User: The target is an Xcc1710-like domain-containing protein: MPLNQEHPDYTYALRAADGRHAKVNEQILQQSFILMPDELVEHWPVPSLGQLQPAHMDAVLALNPAVILLGTGERQQFPSTDVLAACLTRGIGLEAMTNAAAARTYNVLASEGRRVALAMIVGG

The starting nanobody is: EVQLQASGGGLVQAGGSLRLSCAASRSDLEYNRRGWYRQAPGKQRELVASINKNGIANYPDSVKGRFAISRDNAENTVYLQMNSLKPEDTAVYYCNTVSKDAELFWGQGTQVTVSS

The two are predicted to dock like this:
């Protein structure tokens, strides 16, 4: 069985990610961004987890995801309960993890045809 | 700054059709996801259609098969064709977009009223 089955509707892949940069296909991103399998929002104005407010999730939720992955940088950190509530009141789960883990999880979910949104904090 | 101009609302009999339009003032929005939402009195605003930059649409089950979103990138305009309208579709309809810089813009609402 091939390990890397091709899935339709999957345009963007995470090639690399850490706390300072991410490589989306051939594009290097050095600031926070939002990614869907079919859409890249290149600038998400959240330079660090400590600056993340519930209102910042509005743009993520407007992409109509089924699940949100929050990349918190080099180490796992947890967003405030207010940020979690902003997603949960819309019925959308949010999973916080390192940027490296979020990139791997995003690639898996996107390859499965899931409407995953990756909100990745970079530079902080 | 983006201005979204929604039009096409009105009063229609049940079973009828309406076509909503949402024109945007910025050309770079042809690359952004566009959406239509509605809000009935006493209810939360809900998504009724979205369309990505490649023309792929999404709908909740409540309107699937009756509503169709489309985009005309040359006119920077998104349309919502609403067919087989029901009284339950009565609401104020809003369009939005998300820019490549995570900016969320909303248009003014347009009233759709479906009489029985």

Where do they meet?

Advisor: The site includes the target's strand E39 to V41, the flanking loop residues D38 and E42 to P45, and a helix bearing D58, A59, A62 and L63, with N64 and R115 nearby. Numbering is sequential along each chain, with no antibody scheme. All structures and binding changes here are computed by a model that judges predicted interfaces; none is measured.

User: What does N32L/L104P do as a first step?

Advisor: In the binder, CDR1's N32 grazes target E39, and CDR3's L104 rests on target D58 and A62. Predicted binding is much weaker. L32 meets target E39 and V41, while P104 trades target A62 for A59. Proline may cover the helix poorly or distort CDR3, though the edits are not separated.

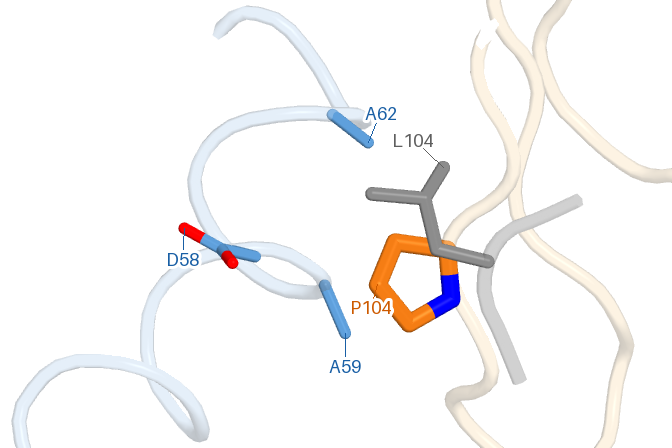
L104P beside target D58, A59 and A62, with the old side chain gray, the new one orange and target residues blue. In every panel, a dashed line is a polar contact in that particular model; only those that persist from model to model count as bonds in the text.

User: And N58D/L104F?

Advisor: CDR2's N58 brushes target R115, and L104 lies against the target helix. This pair underperforms badly in silico. The new aspartate forms a salt bridge with R115, but binder R33 and N52 lose their bonds to target D38, and V98 leaves target L63. The bulkier phenylalanine may shift the binder.

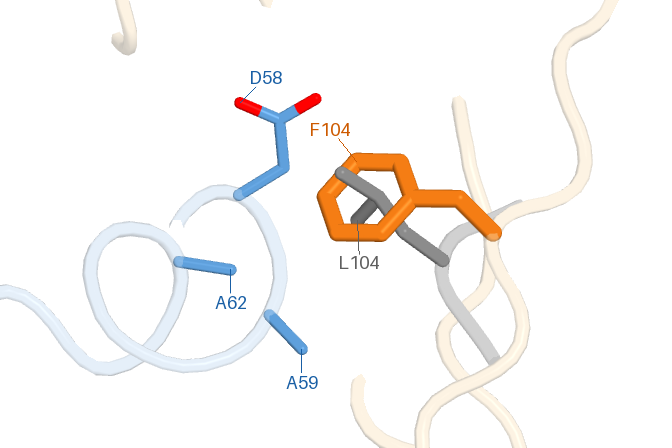
L104F with target D58, A59 and A62.

User: What about S50H/N52L/A102I?

Advisor: In CDR2, S50 skims target N64 and N52 hydrogen-bonds to target D38, while CDR3's A102 pairs backbones with target H43 and touches W44. The step is predicted to be very damaging. No reliable pose emerges, so crowding and a lost hydrogen bond are only possible explanations.

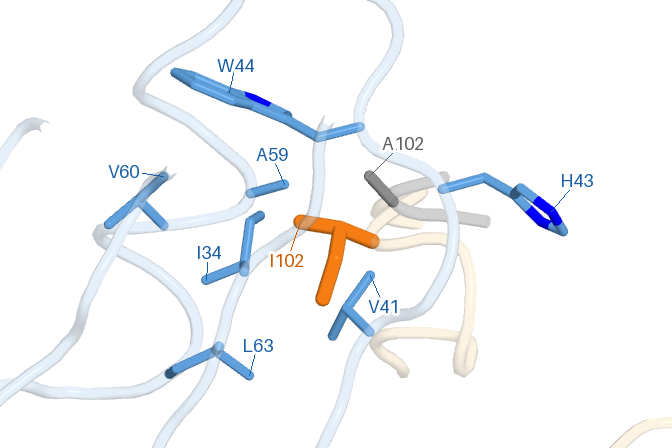
A102I overlaid on the earlier pose, near target V41, H43, W44 and L63.

User: How does V98T/D101Y fare?

Advisor: In CDR3, V98 contacts target L63 and D101 contacts target H43. The pair is expected to reduce affinity sharply. Y101 still touches H43, but T98 only grazes target A62, and CDR3's backbone bonds to target E42 and H43 disappear. A polar threonine may suit the hydrophobic helix face poorly.

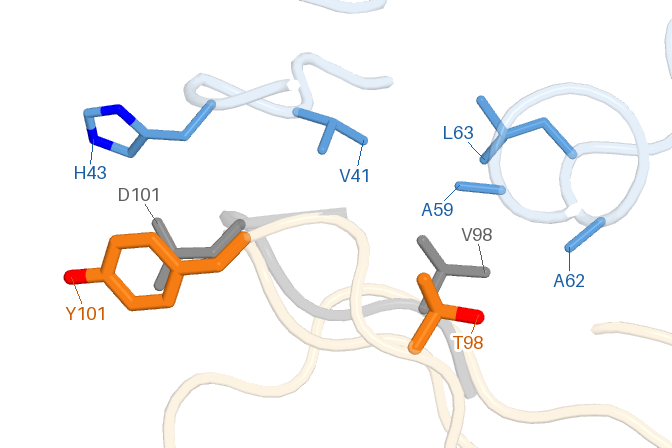
D101Y and V98T with target H43, A62 and L63.

User: What comes of N58R/L104W?

Advisor: Binder N58 sits at the edge of target R115, and L104 covers target D58 and A62. Predicted binding is far weaker, with no dependable pose to inspect. Arginine could repel R115, and tryptophan could be too large to fit against the helix.

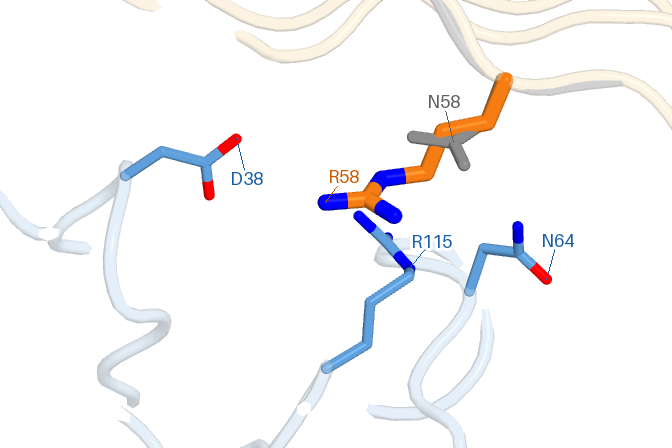
N58R overlaid on the earlier pose, near target D38, N64 and R115.

User: What happens with D28T/K100N?

Advisor: CDR1's D28 has no lasting target contact, while CDR3's K100 pairs its backbone with target E42 and H43. Predicted binding is stronger, and this replaces the start as the incumbent, the design that further edits build on. N100 keeps the pairing, nestles against E42 and adds a hydrogen bond to its backbone. That could help secure CDR3, although losing the lysine or gaining T28 may matter instead.

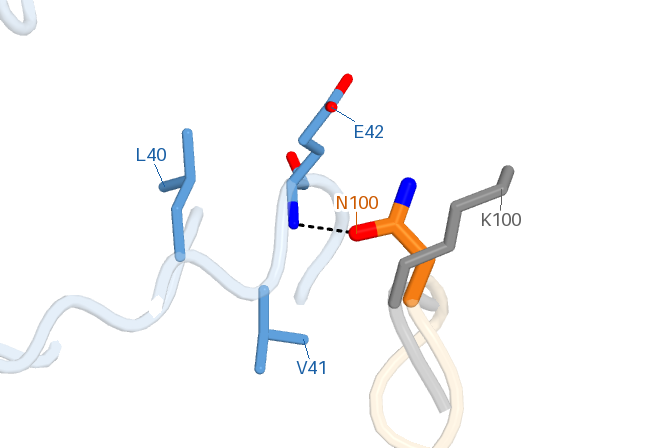
K100N with target L40, V41 and E42.

User: How about N58I/D101Y?

Advisor: In the incumbent, binder N58 just reaches target D38, and D101 lightly brushes target V41, H43 and P45. The variant outperforms it in silico, so both edits carry forward. I58 settles against target N64 and R115, and Y101 against target H43. Binder S50 gains a hydrogen bond to N64 and V98 meets target A62, though N52 gives up a bond to the backbone of target D38. Isoleucine may supply useful packing without adding charge. D101Y also accompanies V98T in the earlier step, which casts more suspicion on the threonine there.

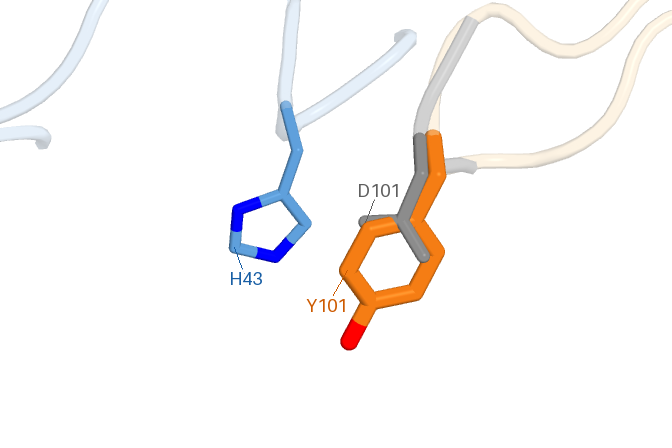
D101Y beside target H43.

User: What does S50N/V98T do?

Advisor: Binder S50 now hydrogen-bonds to target N64, and V98 lies on target A62 and L63. Changing both is predicted to be highly damaging. Without a trustworthy pose, contacts cannot explain it. Both steps containing V98T fare badly, hinting that this spot needs a nonpolar side chain, but neither isolates the edit.

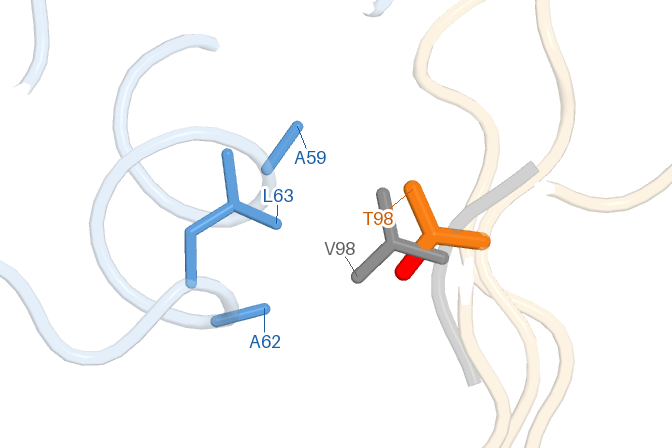
V98T with target A59, A62 and L63.

User: And N100Y/Y101F?

Advisor: Binder N100 pairs backbones with target E42 and H43 and makes its extra bond to E42, while Y101 leans on H43. Predicted binding is weaker. Y100 touches both target residues and bonds to H43, but the hydrogen bonds to E42 are gone. F101 preserves the H43 contact, so a bulky ring disturbing the pairing at position 100 seems the likelier cause.

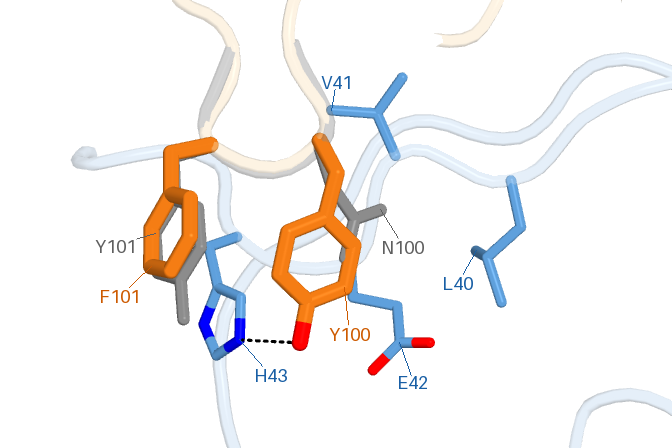
N100Y and Y101F along target L40, V41, E42 and H43.

User: What is the effect of N52R/K53V/Y101V?

Advisor: In CDR2, N52 touches and hydrogen-bonds to target D38, and K53 grazes target Y12 and D38. Y101 rests on target H43. The trio is expected to reduce affinity greatly. R52 forms a salt bridge with D38, but binder R33 loses its own, S50 lets go of target N64, and I58 leaves target R115. V53 finds no lasting partner, while V101 still meets H43. The two arginines may compete for one aspartate, unsettling their neighbors.

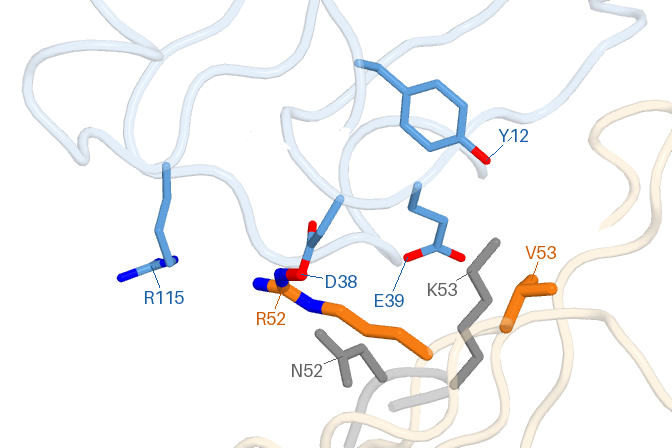
N52R and K53V with target Y12, D38, E39 and R115.

User: Where does R33T/N100L lead?

Advisor: CDR1's R33 makes salt bridges with target D38 and E39 and touches target L63, though it sits near the positive charge of target R115. N100 holds target E42 and H43. This step underperforms severely in silico. T33 hydrogen-bonds to E39 and still meets L63, but the salt bridges vanish, as does binder N52's bond to D38. L100 retains only the backbone pairing with H43. Losing the charge that matches this acidic patch probably matters, although the lost E42 bonds could too.

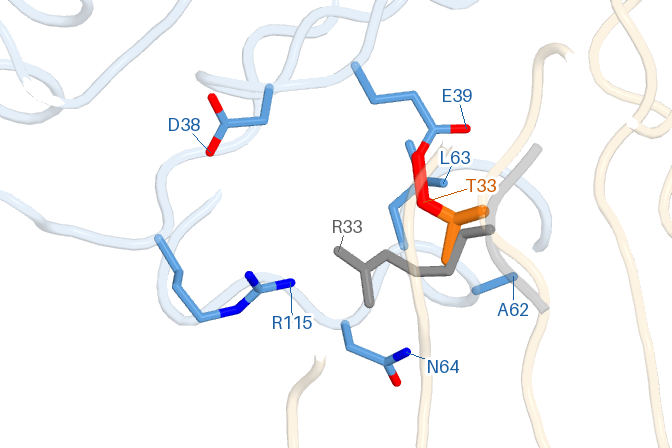
R33T among target D38, E39, L63 and R115.

User: What about N100D/Y101R?

Advisor: Binder N100 grips target E42 through both side chain and backbone, and Y101 contacts target H43. Predicted binding is essentially unchanged, and the incumbent stays. D100 keeps the backbone bonds to both residues, and R101 lies against H43. This suggests that the pairing matters more than asparagine's extra bond.

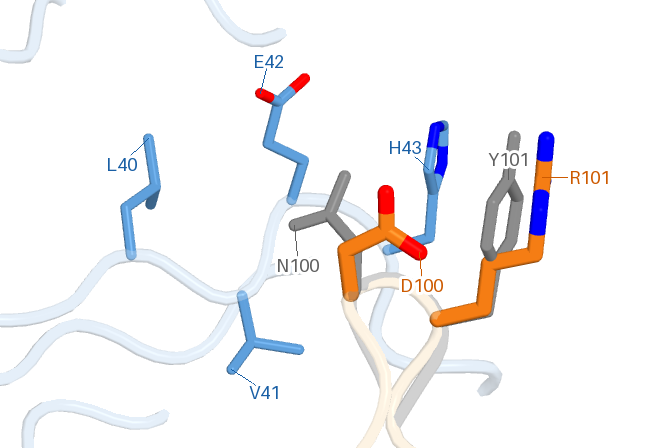
N100D and Y101R with target L40, V41, E42 and H43.

User: And N100S/Y101D at the same positions?

Advisor: The starting contacts are again N100 with target E42 and H43, and Y101 with H43. The edits are predicted to be tolerated, with no clear gain, and are not kept. S100 maintains both backbone bonds, while D101 only skims target V41, H43 and P45. The tyrosine therefore looks dispensable, which points toward I58 for the earlier gain.

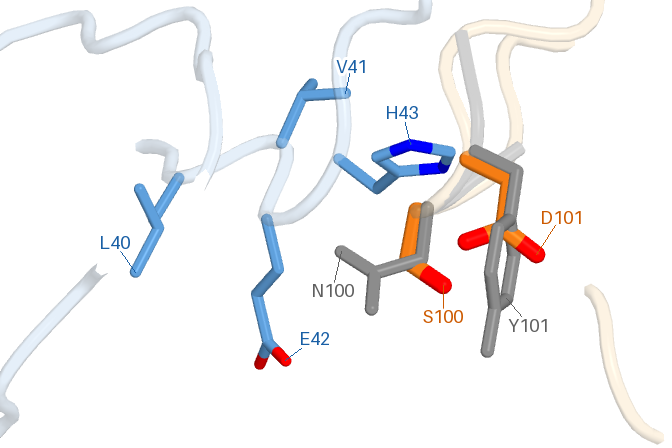
N100S and Y101D with target L40, V41, E42 and H43.

User: How does L29V/Y31L/I56N turn out?

Advisor: L29 and Y31 in CDR1 and I56 in CDR2 all lack a persistent target contact. Replacing them is expected to enhance affinity, and this becomes the incumbent. V29 and L31 remain unengaged, but N56 reaches target D9, and binder N52 regains its bond to the backbone of target D38. A polar residue may suit this acidic rim better, though the CDR1 edits could act through loop shape.

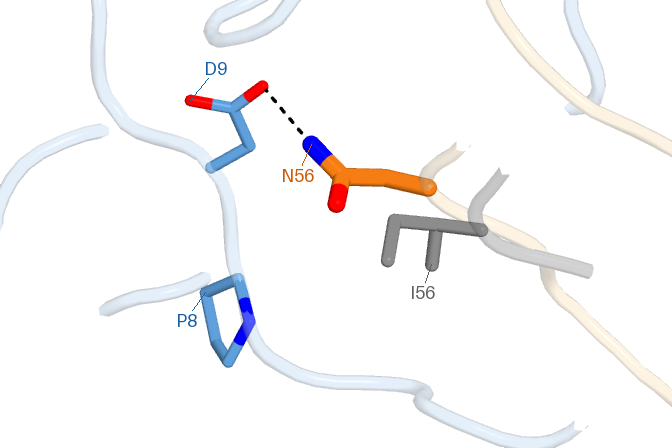
I56N near target P8 and D9.

User: What follows from N52Y/A102H?

Advisor: Binder N52 bonds to both the side chain and backbone of target D38. A102 pairs with target H43 and touches W44. Predicted binding is much weaker, and the nanobody adopts a different pose. There, Y52 meets target F78, L84, L88 and the backbone of L94, while H102 meets target E95, M97 and T105. The larger side chains may simply not fit the original site.

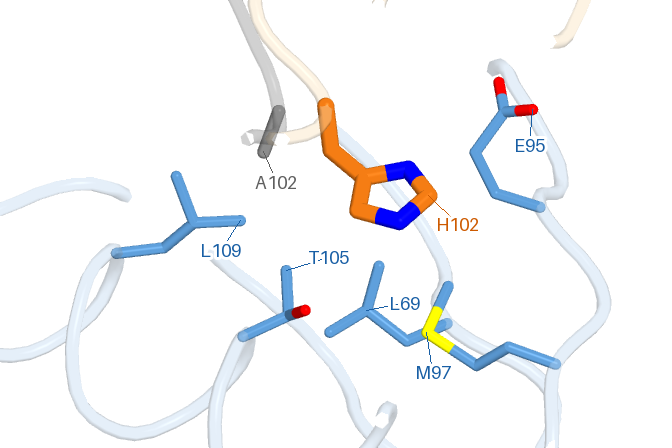
A102H with the old binder overlaid on the new pose, near target E95, M97 and T105.

User: What does N32R/S50L/A57R do?

Advisor: In the incumbent, N32 hydrogen-bonds to the backbone of target L40 and touches V41. S50 bonds to target N64, and CDR2's A57 brushes target Q5 and E6. The variant underperforms in silico. R32 keeps the L40 bond and adds a salt bridge with target E42, while R57 has no stable partner. L50 touches N64 without a hydrogen bond, and the framework's Y37 and L47 both lose hold of that residue. Disruption around N64 may outweigh the added salt bridge.

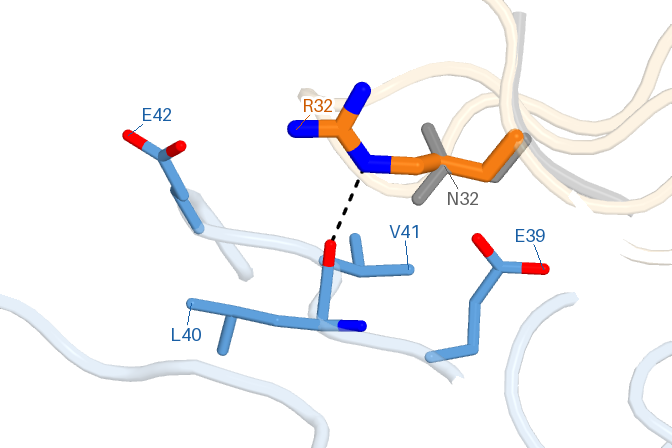
N32R with target E39, L40, V41 and E42.

User: And N32L/S99T/N100S?

Advisor: Binder N32 engages target L40 and V41, CDR3's S99 grazes V41, and N100 pairs with target E42 and H43. Predicted binding is about level, so the incumbent remains. L32 touches V41 without the L40 bond, T99 still grazes V41, and S100 pairs only with H43. Binder N52 gains contact with target E39 as I58 leaves target N64. The contacts do not readily explain why the losses cost so little. N32L's tolerance here does make L104P the likelier culprit in the first step.

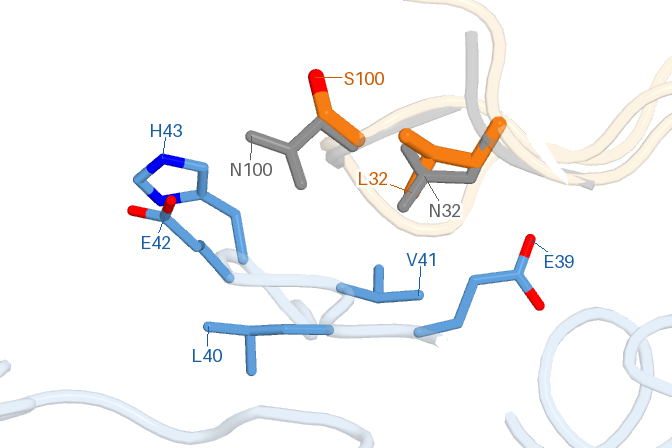
N100S and N32L along target E39, L40, V41, E42 and H43.

User: Which design comes out ahead overall?

Advisor: The one carrying D28T/L29V/Y31L/I56N/N58I/K100N/D101Y. Its predicted binding is far stronger than the start's, and its interface is modelled with confidence.

Its sequence is: EVQLQASGGGLVQAGGSLRLSCAASRSTVELNRRGWYRQAPGKQRELVASINKNGNAIYPDSVKGRFAISRDNAENTVYLQMNSLKPEDTAVYYCNTVSNYAELFWGQGTQVTVSS

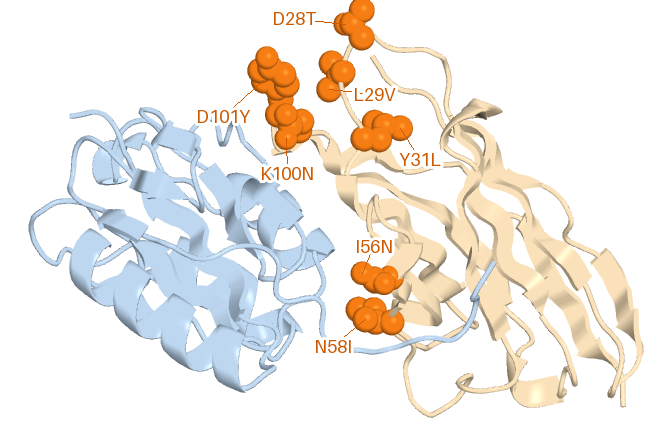
The whole final complex, with the target pale blue, the binder pale orange and side chains that differ from the start as orange spheres.

User: What does this target want from a binder?

Advisor: Since every step combines edits, preferences at single positions are inferences. The predictions favor a positive R33 facing target D38 and E39, with a compact, polar N52 bonding to D38. They also favor CDR3 backbone pairing with target E42 and H43, using a small polar residue at binder position 100 (asparagine, aspartate or serine) and a small A102. Position 101 accepts aromatic and charged side chains alike.

Against the target helix, the preferred residues are the moderately sized, nonpolar V98 and L104. Around target N64, binder S50 and Y37 supply hydrogen bonds while L47 and I58 supply packing, and a polar N56 extends the interface to target D9.

The predictions argue against extra bulk at binder positions 50, 52 and 102, threonine at 98, proline or aromatic rings at 104, and removing the charge at 33. They also disfavor adding a salt bridge at the expense of the existing contacts around target D38 and N64.